Client: My target is the [ribosomal protein bS18]-alanine N-acetyltransferase from Acetobacter.

Target sequence: MTVHVQEASVVYAPLLANIHTQCFGAGAQWDEAAIMALLSSPGVQAGLVMVKDQPAGFIMLRSVVDEAEVLTICILPEYRKRGLAQRLLAWCIQVGQHNGMQNLFLEVSVNNQSARALYEKQGFEKLGLRKKYYEDGSDALVLGRSCQAVSP

Starting nanobody sequence: QVQLVESGGGMVQPGGSLRLSCAASGFTFSYWRMSWVRRAPGKGPEWVSYINNRGSWTDYADSVKGRFTISRDNAKNTLYLQMNSLKPEDTALYYCARGYFMTRSPESDIWGQGTQVTVSS

Backbone model:
């Protein structure tokens, strides 16, 4: 099974929006216009994971000065549990390395155990907690890793 | 192009209040974290406050906590800093800035021109 990650330019915004709405609840997350605006912003890059030439998910990062952050990561439901999120995160770390970033950061709900496990496996460390960060009142863990460290 | 324009500074007596505004244009304001940074005379930049993109999470330097309140109106592309119980040590040129992920950095890729706040009797 051929799996690869490619950079997705703003031309891919309709596809990325379609993927995002299938991955997050009740249709309100990121539409095409939002993704176009983000990808048109300086320092924003997206990686699209393909399985036998079919789009299966994407990751988006934003680099500012020497820091990068993961803005979103999603895998279509039918492609989950195949290590594709790990592939996207590895791509994101490599992009951070290429761009000369020192650190890669993200926020994750304390309640999202599967994402937390993935990030820990990929060398992310807990840096802090942002209380009542999400609209449902849940806290966000702040996680980070060096872009220059070798992935486990 | 990308602009941040601060306003609302002025001269005020100790214990007074001011409200700073920062008008943003040329980028999608609601997708960006924002900060206030100040530069006192003869000193380097000092981070003051931070707000996430939705306005639901904020952080403050210890020196201003409890006295200053950061907020934003994404429909108006405007960032605010309400400053109460002002002290002479708050005298500085205040800048709004696009914030980094780590909240306590005084660095940014985009700055405004600043607005002067002077606290003196």
């Amino acid at each position: 099974m051929t799996v690869h990650v490619q950079e997705a330019s703003v031309v891919y915004a309709p596809l990325l929006a379609n993927i995002h709405t299938q991955c997050f609840g009740a249709g309100a997350q990121w539409d095409e216009a939002a993704i176009m605006a983000l990808l048109s912003s300086p320092g924003v890059q997206a990686g699209l994971v393909m399985v036998k030439d079919q789009p299966a998910g994407f990751i988006m990062l934003r680099s500012v000065v020497d820091e990068a952050e993961v803005l979103t990561i999603c895998i279509l439901p039918e492609y989950r549990k195949r290590g594709l999120a790990q592939r996207l995160l590895a791509w994101c770390i490599q992009v951070g390395q290429h761009n000369g970033m020192q650190n890669l950061f993200l926020e994750v709900s304390v309640n999202n155990q599967s994402a937390r496990a993935l990030y820990e496996k990929q060398g992310f460390e807990k840096l802090g907690l942002r209380k009542k960060y999400y609209e449902d009142g849940s806290d966000a863990l702040v996680l980070g890793r060096s872009c220059q460290a070798v992935s486990p | 192009q990308v602009q941040l324009v601060e306003s609302g500074g002025g001269m005020v007596q100790p214990g007074g209040s001011l409200r700073l505004s920062c008008a943003a244009s040329g980028f999608t304001f609601s997708y960006w974290r924002m900060s206030w940074v100040r530069r006192a005379p003869g000193k380097g930049p000092e981070w003051v406050s931070y707000i996430n993109n939705r306005g639901s999470w904020t952080d403050y330097a210890d020196s201003v906590k409890g006295r200053f309140t950061i907020s934003r109106d994404n429909a108006k592309n405007t960032l605010y800093l309400q400053m109460n119980s002002l002290k002479p040590e708050d005298t500085a040129l205040y800048y709004c800035a696009r914030g980094y992920f780590m909240t306590r950095s005084p660095e940014s890729d985009i700055w405004g021109q600043g607005t002067q706040v002077t606290v003196s009797s």

How does this design sit on the target?

Consultant: All three CDR loops take part. Numbering each chain sequentially, binder Tyr31 in CDR1 rests on a target helix, while binder Arg33 pairs with target Glu69 and Glu107. In CDR2, binder Trp57 lies against target Arg130 and Tyr133. In CDR3, binder Tyr100, Phe101 and Met102 cover the target's strands. These structures and all the outcomes are computed predictions, with no binding measurements behind them.

Client: What does Y31H+R54S do in the first trial? Binder Tyr31 packs against target Ala34, Ala37 and Leu38 and makes a backbone hydrogen bond to Arg62. Binder Arg54 only grazes target Tyr133 and Glu135.

Consultant: Predicted binding is about the same, so the start remains the working design, the one each trial builds on. His31 keeps target Ala34 and Leu38, and Ser54 brushes Glu135. Neither original side chain seems essential.

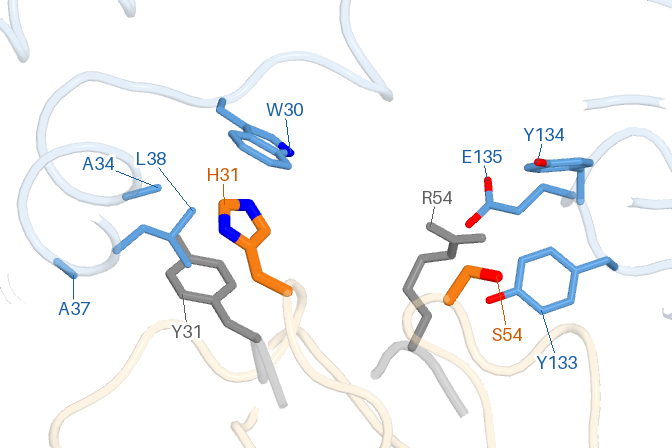
Y31H+R54S, with old side chains gray, new ones orange and target residues, including Leu38 and Glu135, blue. Only one of the repeated predictions is pictured each time, with dashes for its possible hydrogen bonds; the discussion ignores those that don't recur across predictions.

Client: And R33F+Y100F? Besides its salt bridges, binder Arg33 sits near the like charges of target Arg62 and Arg130. Binder Tyr100 touches target Val64, Val65 and Glu67.

Consultant: The pair is predicted to bind worse. No reliable pose emerges, but losing the salt bridges may cost more than relieving the repulsion gains.

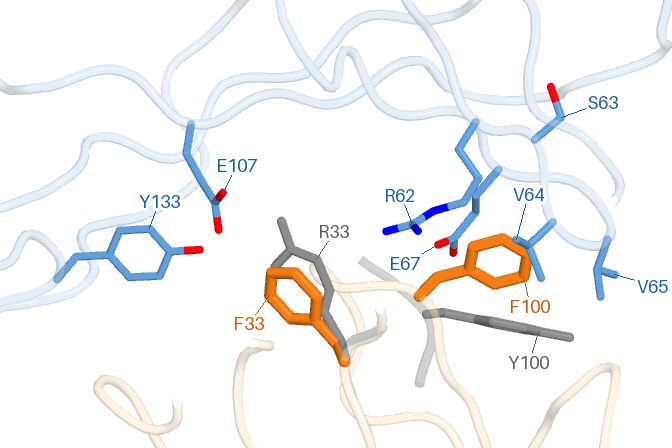
R33F+Y100F overlaid on the earlier pose, near target Arg62, Val64, Glu67 and Glu107.

Client: What about Y31F+R54T, which changes the binder's helix contact and its light touch on target Tyr133 and Glu135?

Consultant: Predicted binding is weaker, and the placement is uncertain. The contacts don't explain why this pair differs from histidine and serine.

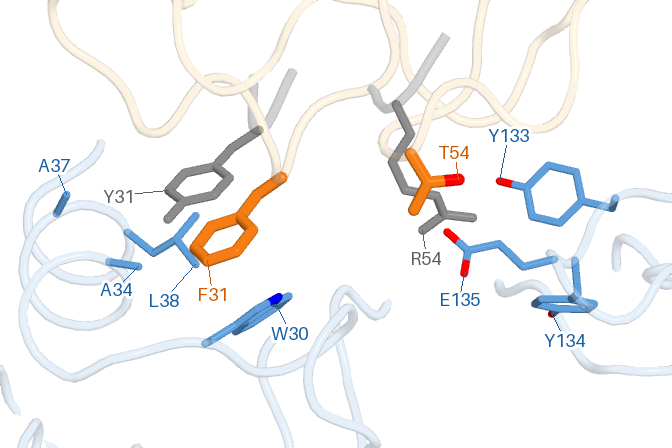
Y31F+R54T beside target Ala34, Leu38, Tyr133 and Glu135.

Client: R33K+F101R+M102Q alters the salt-bridging arginine and CDR3. Binder Phe101 nestles among target Glu69, Phe105, Leu106, Glu107 and Val142, with a backbone hydrogen bond to Arg130. Binder Met102 also touches Phe105. How does it fare?

Consultant: It is predicted to bind worse, with no dependable pose. Despite the nearby glutamates, polar side chains may suit the greasy patch around target Phe105 poorly, though the lysine could also contribute.

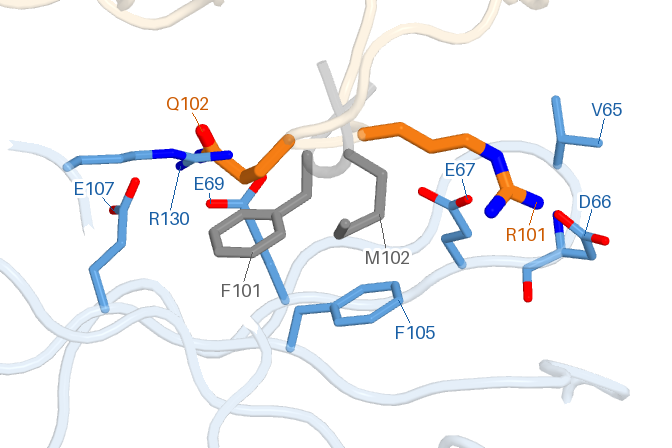
F101R+M102Q overlaid on the earlier pose, near target Glu69, Phe105 and Glu107.

Client: Suppose the residues facing the helix and that patch are both hydrophobic, as in Y31F+F101L?

Consultant: Predicted binding is weaker here too, and the new contacts are unclear. Branched leucine may fit the patch less well, but Y31F also appears in another weaker pair, so either could be responsible.

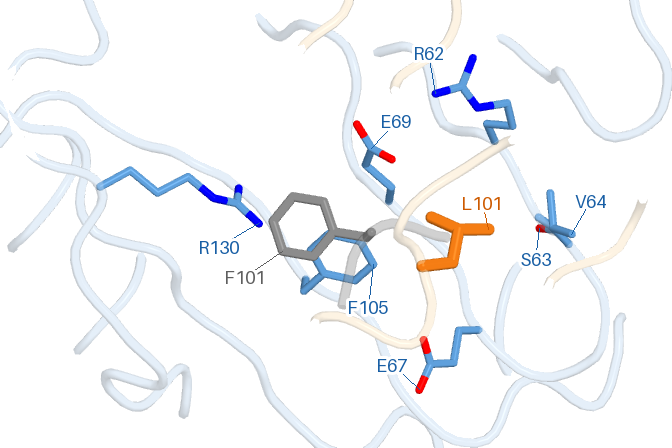
F101L among target Glu67, Glu69, Phe105 and Arg130.

Client: What does W57H do alone, where the binder's tryptophan leans on target Arg130 and Tyr133?

Consultant: That variant is predicted to bind worse. Its pose is unresolved, but the smaller, more polar ring probably cannot cover those side chains as tryptophan does.

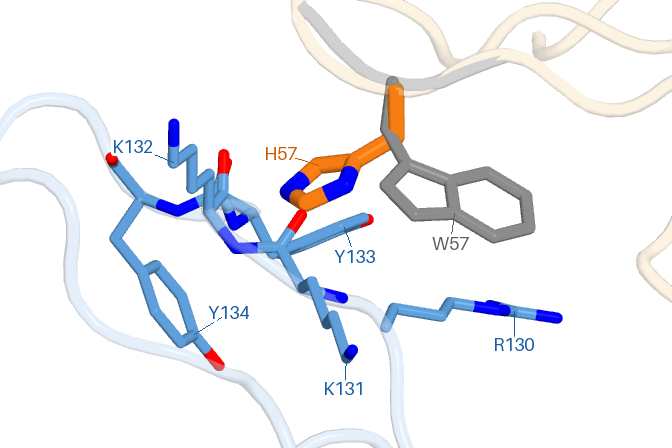
W57H overlaid on the earlier pose, beside target Arg130, Lys131 and Tyr133.

Client: How about Y31L+E107K? Binder Tyr31 is on the helix, and the binder's own Glu107 just brushes target Val65.

Consultant: Predicted binding is stronger, and this becomes the working design. Leu31 retains target Ala37, Leu38 and the backbone bond to Arg62, while Lys107 forms a salt bridge with target Asp66. Binder Asn52 loses its packing on target Tyr133. Reversing the charge beside an acidic loop plausibly helps, although this trial doesn't isolate it.

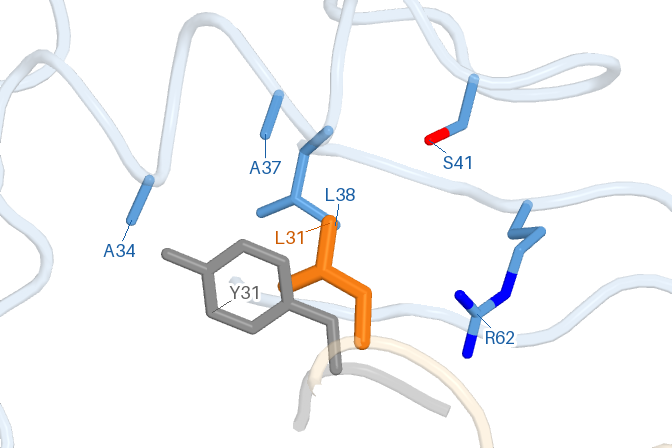
Y31L beside target Ala37, Leu38 and Arg62.

Client: Then R33F+W57Y+Y100F? Binder Arg33 supplies salt bridges and Tyr100 covers target Val64, Val65 and Glu67. Binder Trp57 now adds a hydrogen bond to the target's Lys131 backbone to its packing.

Consultant: It is predicted to bind far worse and cannot be placed reliably. Removing a charge, an indole and a hydroxyl together probably sacrifices too many specific interactions.

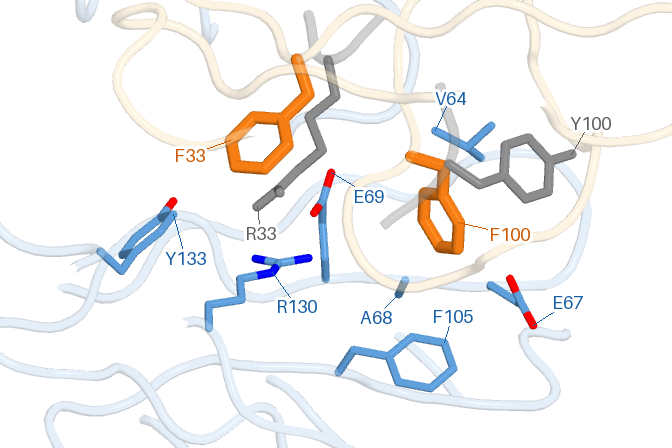
R33F+Y100F near target Val64, Glu67, Glu69 and Arg130.

Client: What of L31F, given that binder Leu31 touches target Ala37 and Leu38?

Consultant: Predicted binding is essentially unchanged, so leucine stays. Phe31 contacts target Ala34 and Leu38 and keeps the backbone bond to Arg62. In this background, the helix seems to accept either shape.

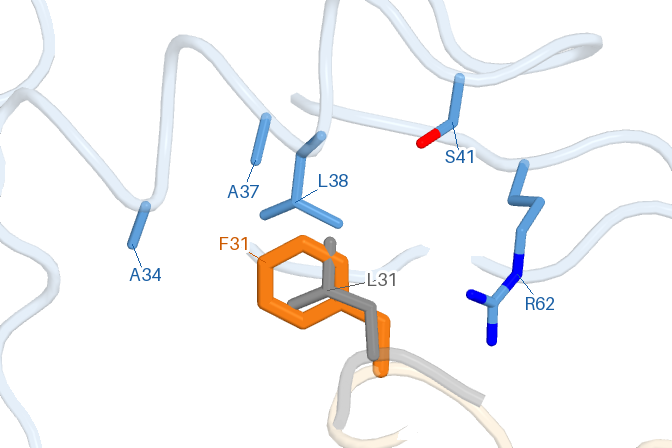
L31F against target Ala34, Ala37, Leu38 and Arg62.

Client: And R33Y+Y100W, replacing the binder's partner for target Glu69 and Glu107 and enlarging its ring over target Val64?

Consultant: Predicted binding is much weaker, with no trustworthy pose. Tyrosine cannot replace the salt bridges, and tryptophan may crowd the strand, but their effects can't be separated.

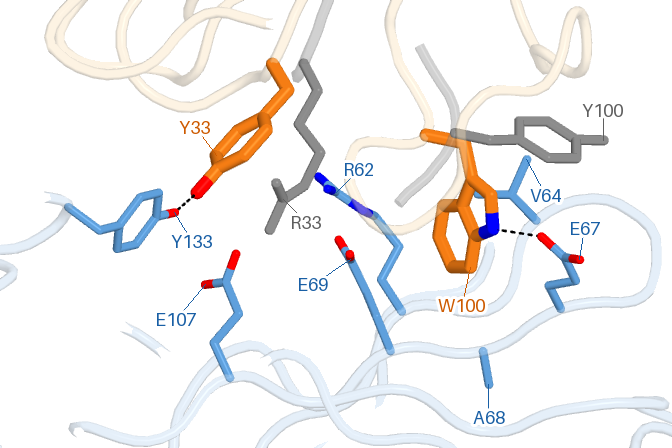
R33Y+Y100W near target Val64, Glu67, Glu69 and Glu107.

Client: Binder Thr103 hardly reaches target Arg130. What happens with T103N?

Consultant: This is predicted to bind better and is carried forward. Asn103 hydrogen-bonds to target Arg130, probably because its amide reaches farther than threonine's hydroxyl and offers the arginine an acceptor.

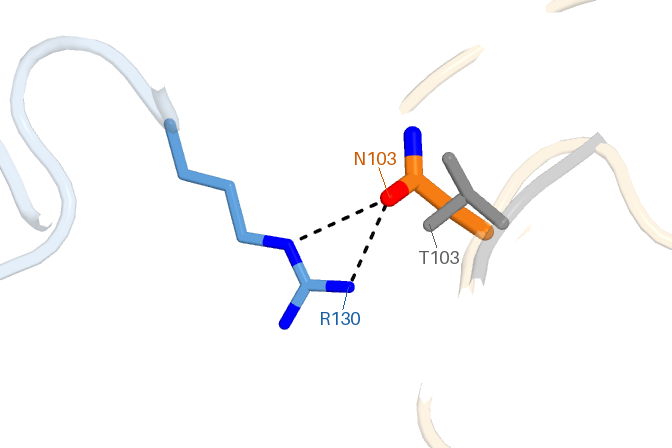
T103N beside target Arg130.

Client: What about asparagine in the patch around target Phe105 and Val142, through F101N?

Consultant: Predicted binding is far weaker. No clear pose results, but a short amide would likely leave the hydrophobic surface uncovered and be costly to bury.

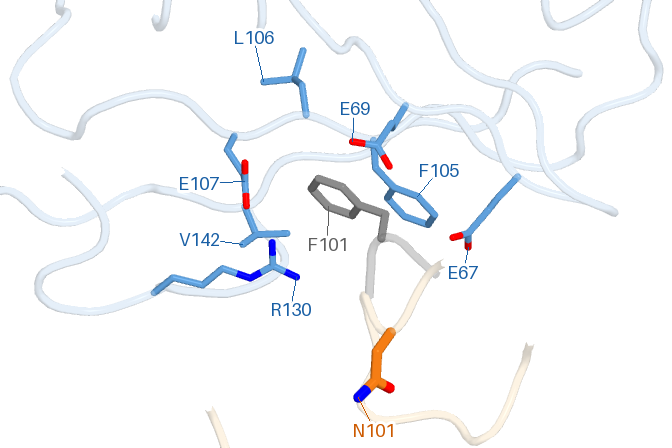
F101N overlaid on the earlier pose, among target Phe105, Leu106 and Val142.

Client: How does N52M+W57K fare? Binder Asn52 skims target Tyr133, while Trp57 engages target Arg130, Lys131 and Tyr133.

Consultant: The variant is predicted to bind much worse, and its contacts are uncertain. Lysine removes the broad ring and could bring positive charge near target Arg130, though methionine may share the blame.

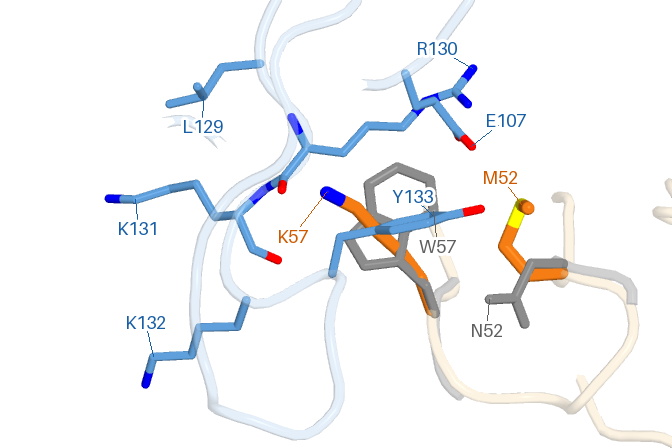
N52M+W57K overlaid on the earlier pose, near target Arg130, Lys131 and Tyr133.

Client: L31V+W57S+N103Y changes the binder's helix contact, that same tryptophan and the asparagine bonded to target Arg130. What follows?

Consultant: Predicted binding is far weaker, and the pose shifts. Val31 has no stable contact. Ser57 keeps target Tyr133 and the Lys131 backbone bond but loses Arg130, while Tyr103 trades its hydrogen bond for packing on target Leu127, Gly128 and Val142. Binder Tyr50, Asn52 and Arg54 gain contacts as Thr28, Tyr100 and Phe101 lose some. The gains apparently cannot offset the disrupted fit.

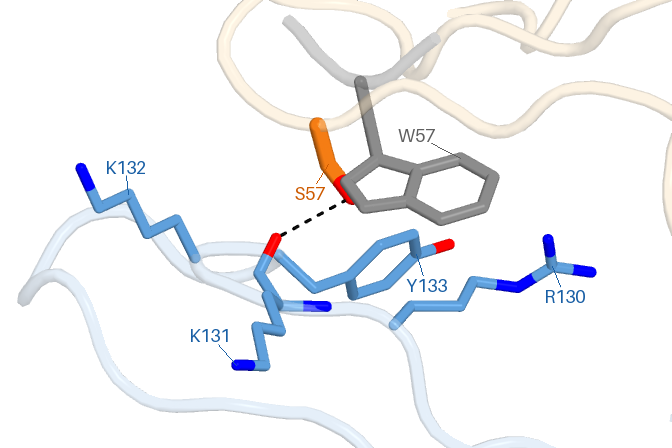
W57S beside target Arg130, Lys131 and Tyr133.

Client: And W57V+M102Y? Binder Trp57 covers target Arg130 and Tyr133, and Met102 now touches target Phe105 and Val142.

Consultant: That pair is predicted to bind far worse, without a convincing pose. Valine probably covers too little, and a rigid tyrosine may not fit where methionine does.

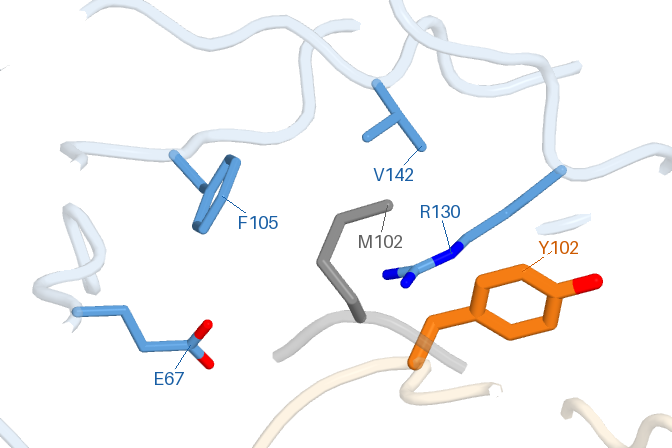
M102Y overlaid on the earlier pose, near target Phe105 and Val142.

Client: What about T28V+L31S+F101M? Binder Thr28 touches target Ala37, Leu31 rests on Ala37 and Leu38, and Phe101 occupies the target's Phe105 patch.

Consultant: Predicted binding is much stronger, making this the working design. Val28 packs against target Ala37 and Leu38, while Ser31 adds a hydrogen bond to Arg62 alongside the backbone one. Met101 keeps phenylalanine's partners. Elsewhere, binder Asn52 regains target Tyr133, Met102 reaches target Leu127, and Arg33 is no longer close to target Arg62. Valine may take over the helix packing, freeing position 31 for a polar bond, and flexible methionine may settle more comfortably. No mutation can be credited alone.

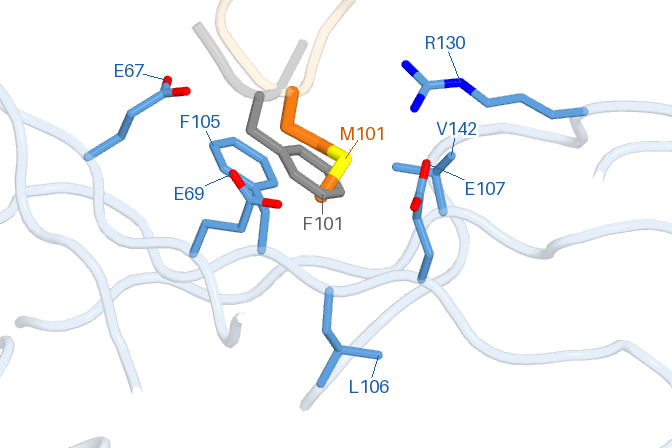
F101M among target Glu69, Phe105, Leu106, Glu107 and Val142.

Client: With binder Val28 on target Ala37 and Leu38, what does V28F do?

Consultant: It is predicted to bind worse. Phe28 adds target Ala34, and binder Arg33 gains a hydrogen bond to target Tyr133, so the contacts don't explain the decline. The ring may be too bulky for a comfortable fit.

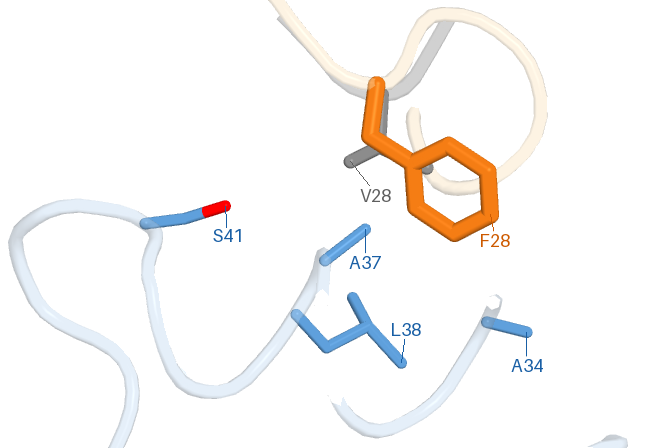
V28F against target Ala34, Ala37 and Leu38.

Client: Which design ranks best overall?

Consultant: The one carrying T28V+Y31S+F101M+T103N+E107K. It is predicted to bind far better than the start, with moderate confidence in its interface. In it, binder Lys107 pairs with both target Asp66 and Glu67, and binder Arg54 hydrogen-bonds to the target's Gly27 backbone.

Final sequence: QVQLVESGGGMVQPGGSLRLSCAASGFVFSSWRMSWVRRAPGKGPEWVSYINNRGSWTDYADSVKGRFTISRDNAKNTLYLQMNSLKPEDTALYYCARGYMMNRSPKSDIWGQGTQVTVSS

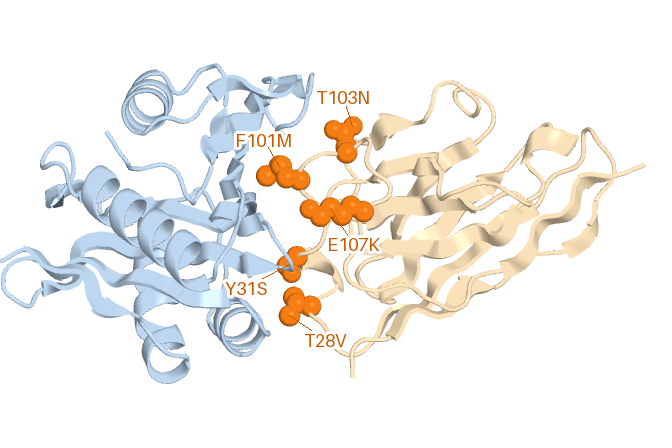
The final complex, with the target pale blue, the binder pale orange and side chains that differ from the start as orange spheres.

Client: So what does this target want from a binder?

Consultant: The predictions favor hydrophobic cover on its strands, surrounded by matched polar partners. On the binder, that means methionines at 101 and 102 around target Phe105, with Trp32 and Tyr100 over target Val64. It also means the broad ring of Trp57 against target Arg130 and Tyr133, and Arg33 facing target Glu69 and Glu107. The case for Arg33, Tyr100 and Met102 rests on combined mutations, and Trp32 is never varied.

Around that core, they favor a compact hydrophobe at binder position 28 on the helix, together with serine at the fairly tolerant position 31, bonding to target Arg62. They also favor an acceptor at binder 103 for target Arg130, and a positive charge at binder 107 for target Asp66 and Glu67. They argue against shrinking binder Trp57, replacing Arg33, putting polar residues at 101 or placing a bulky ring at 28, even when that adds contacts.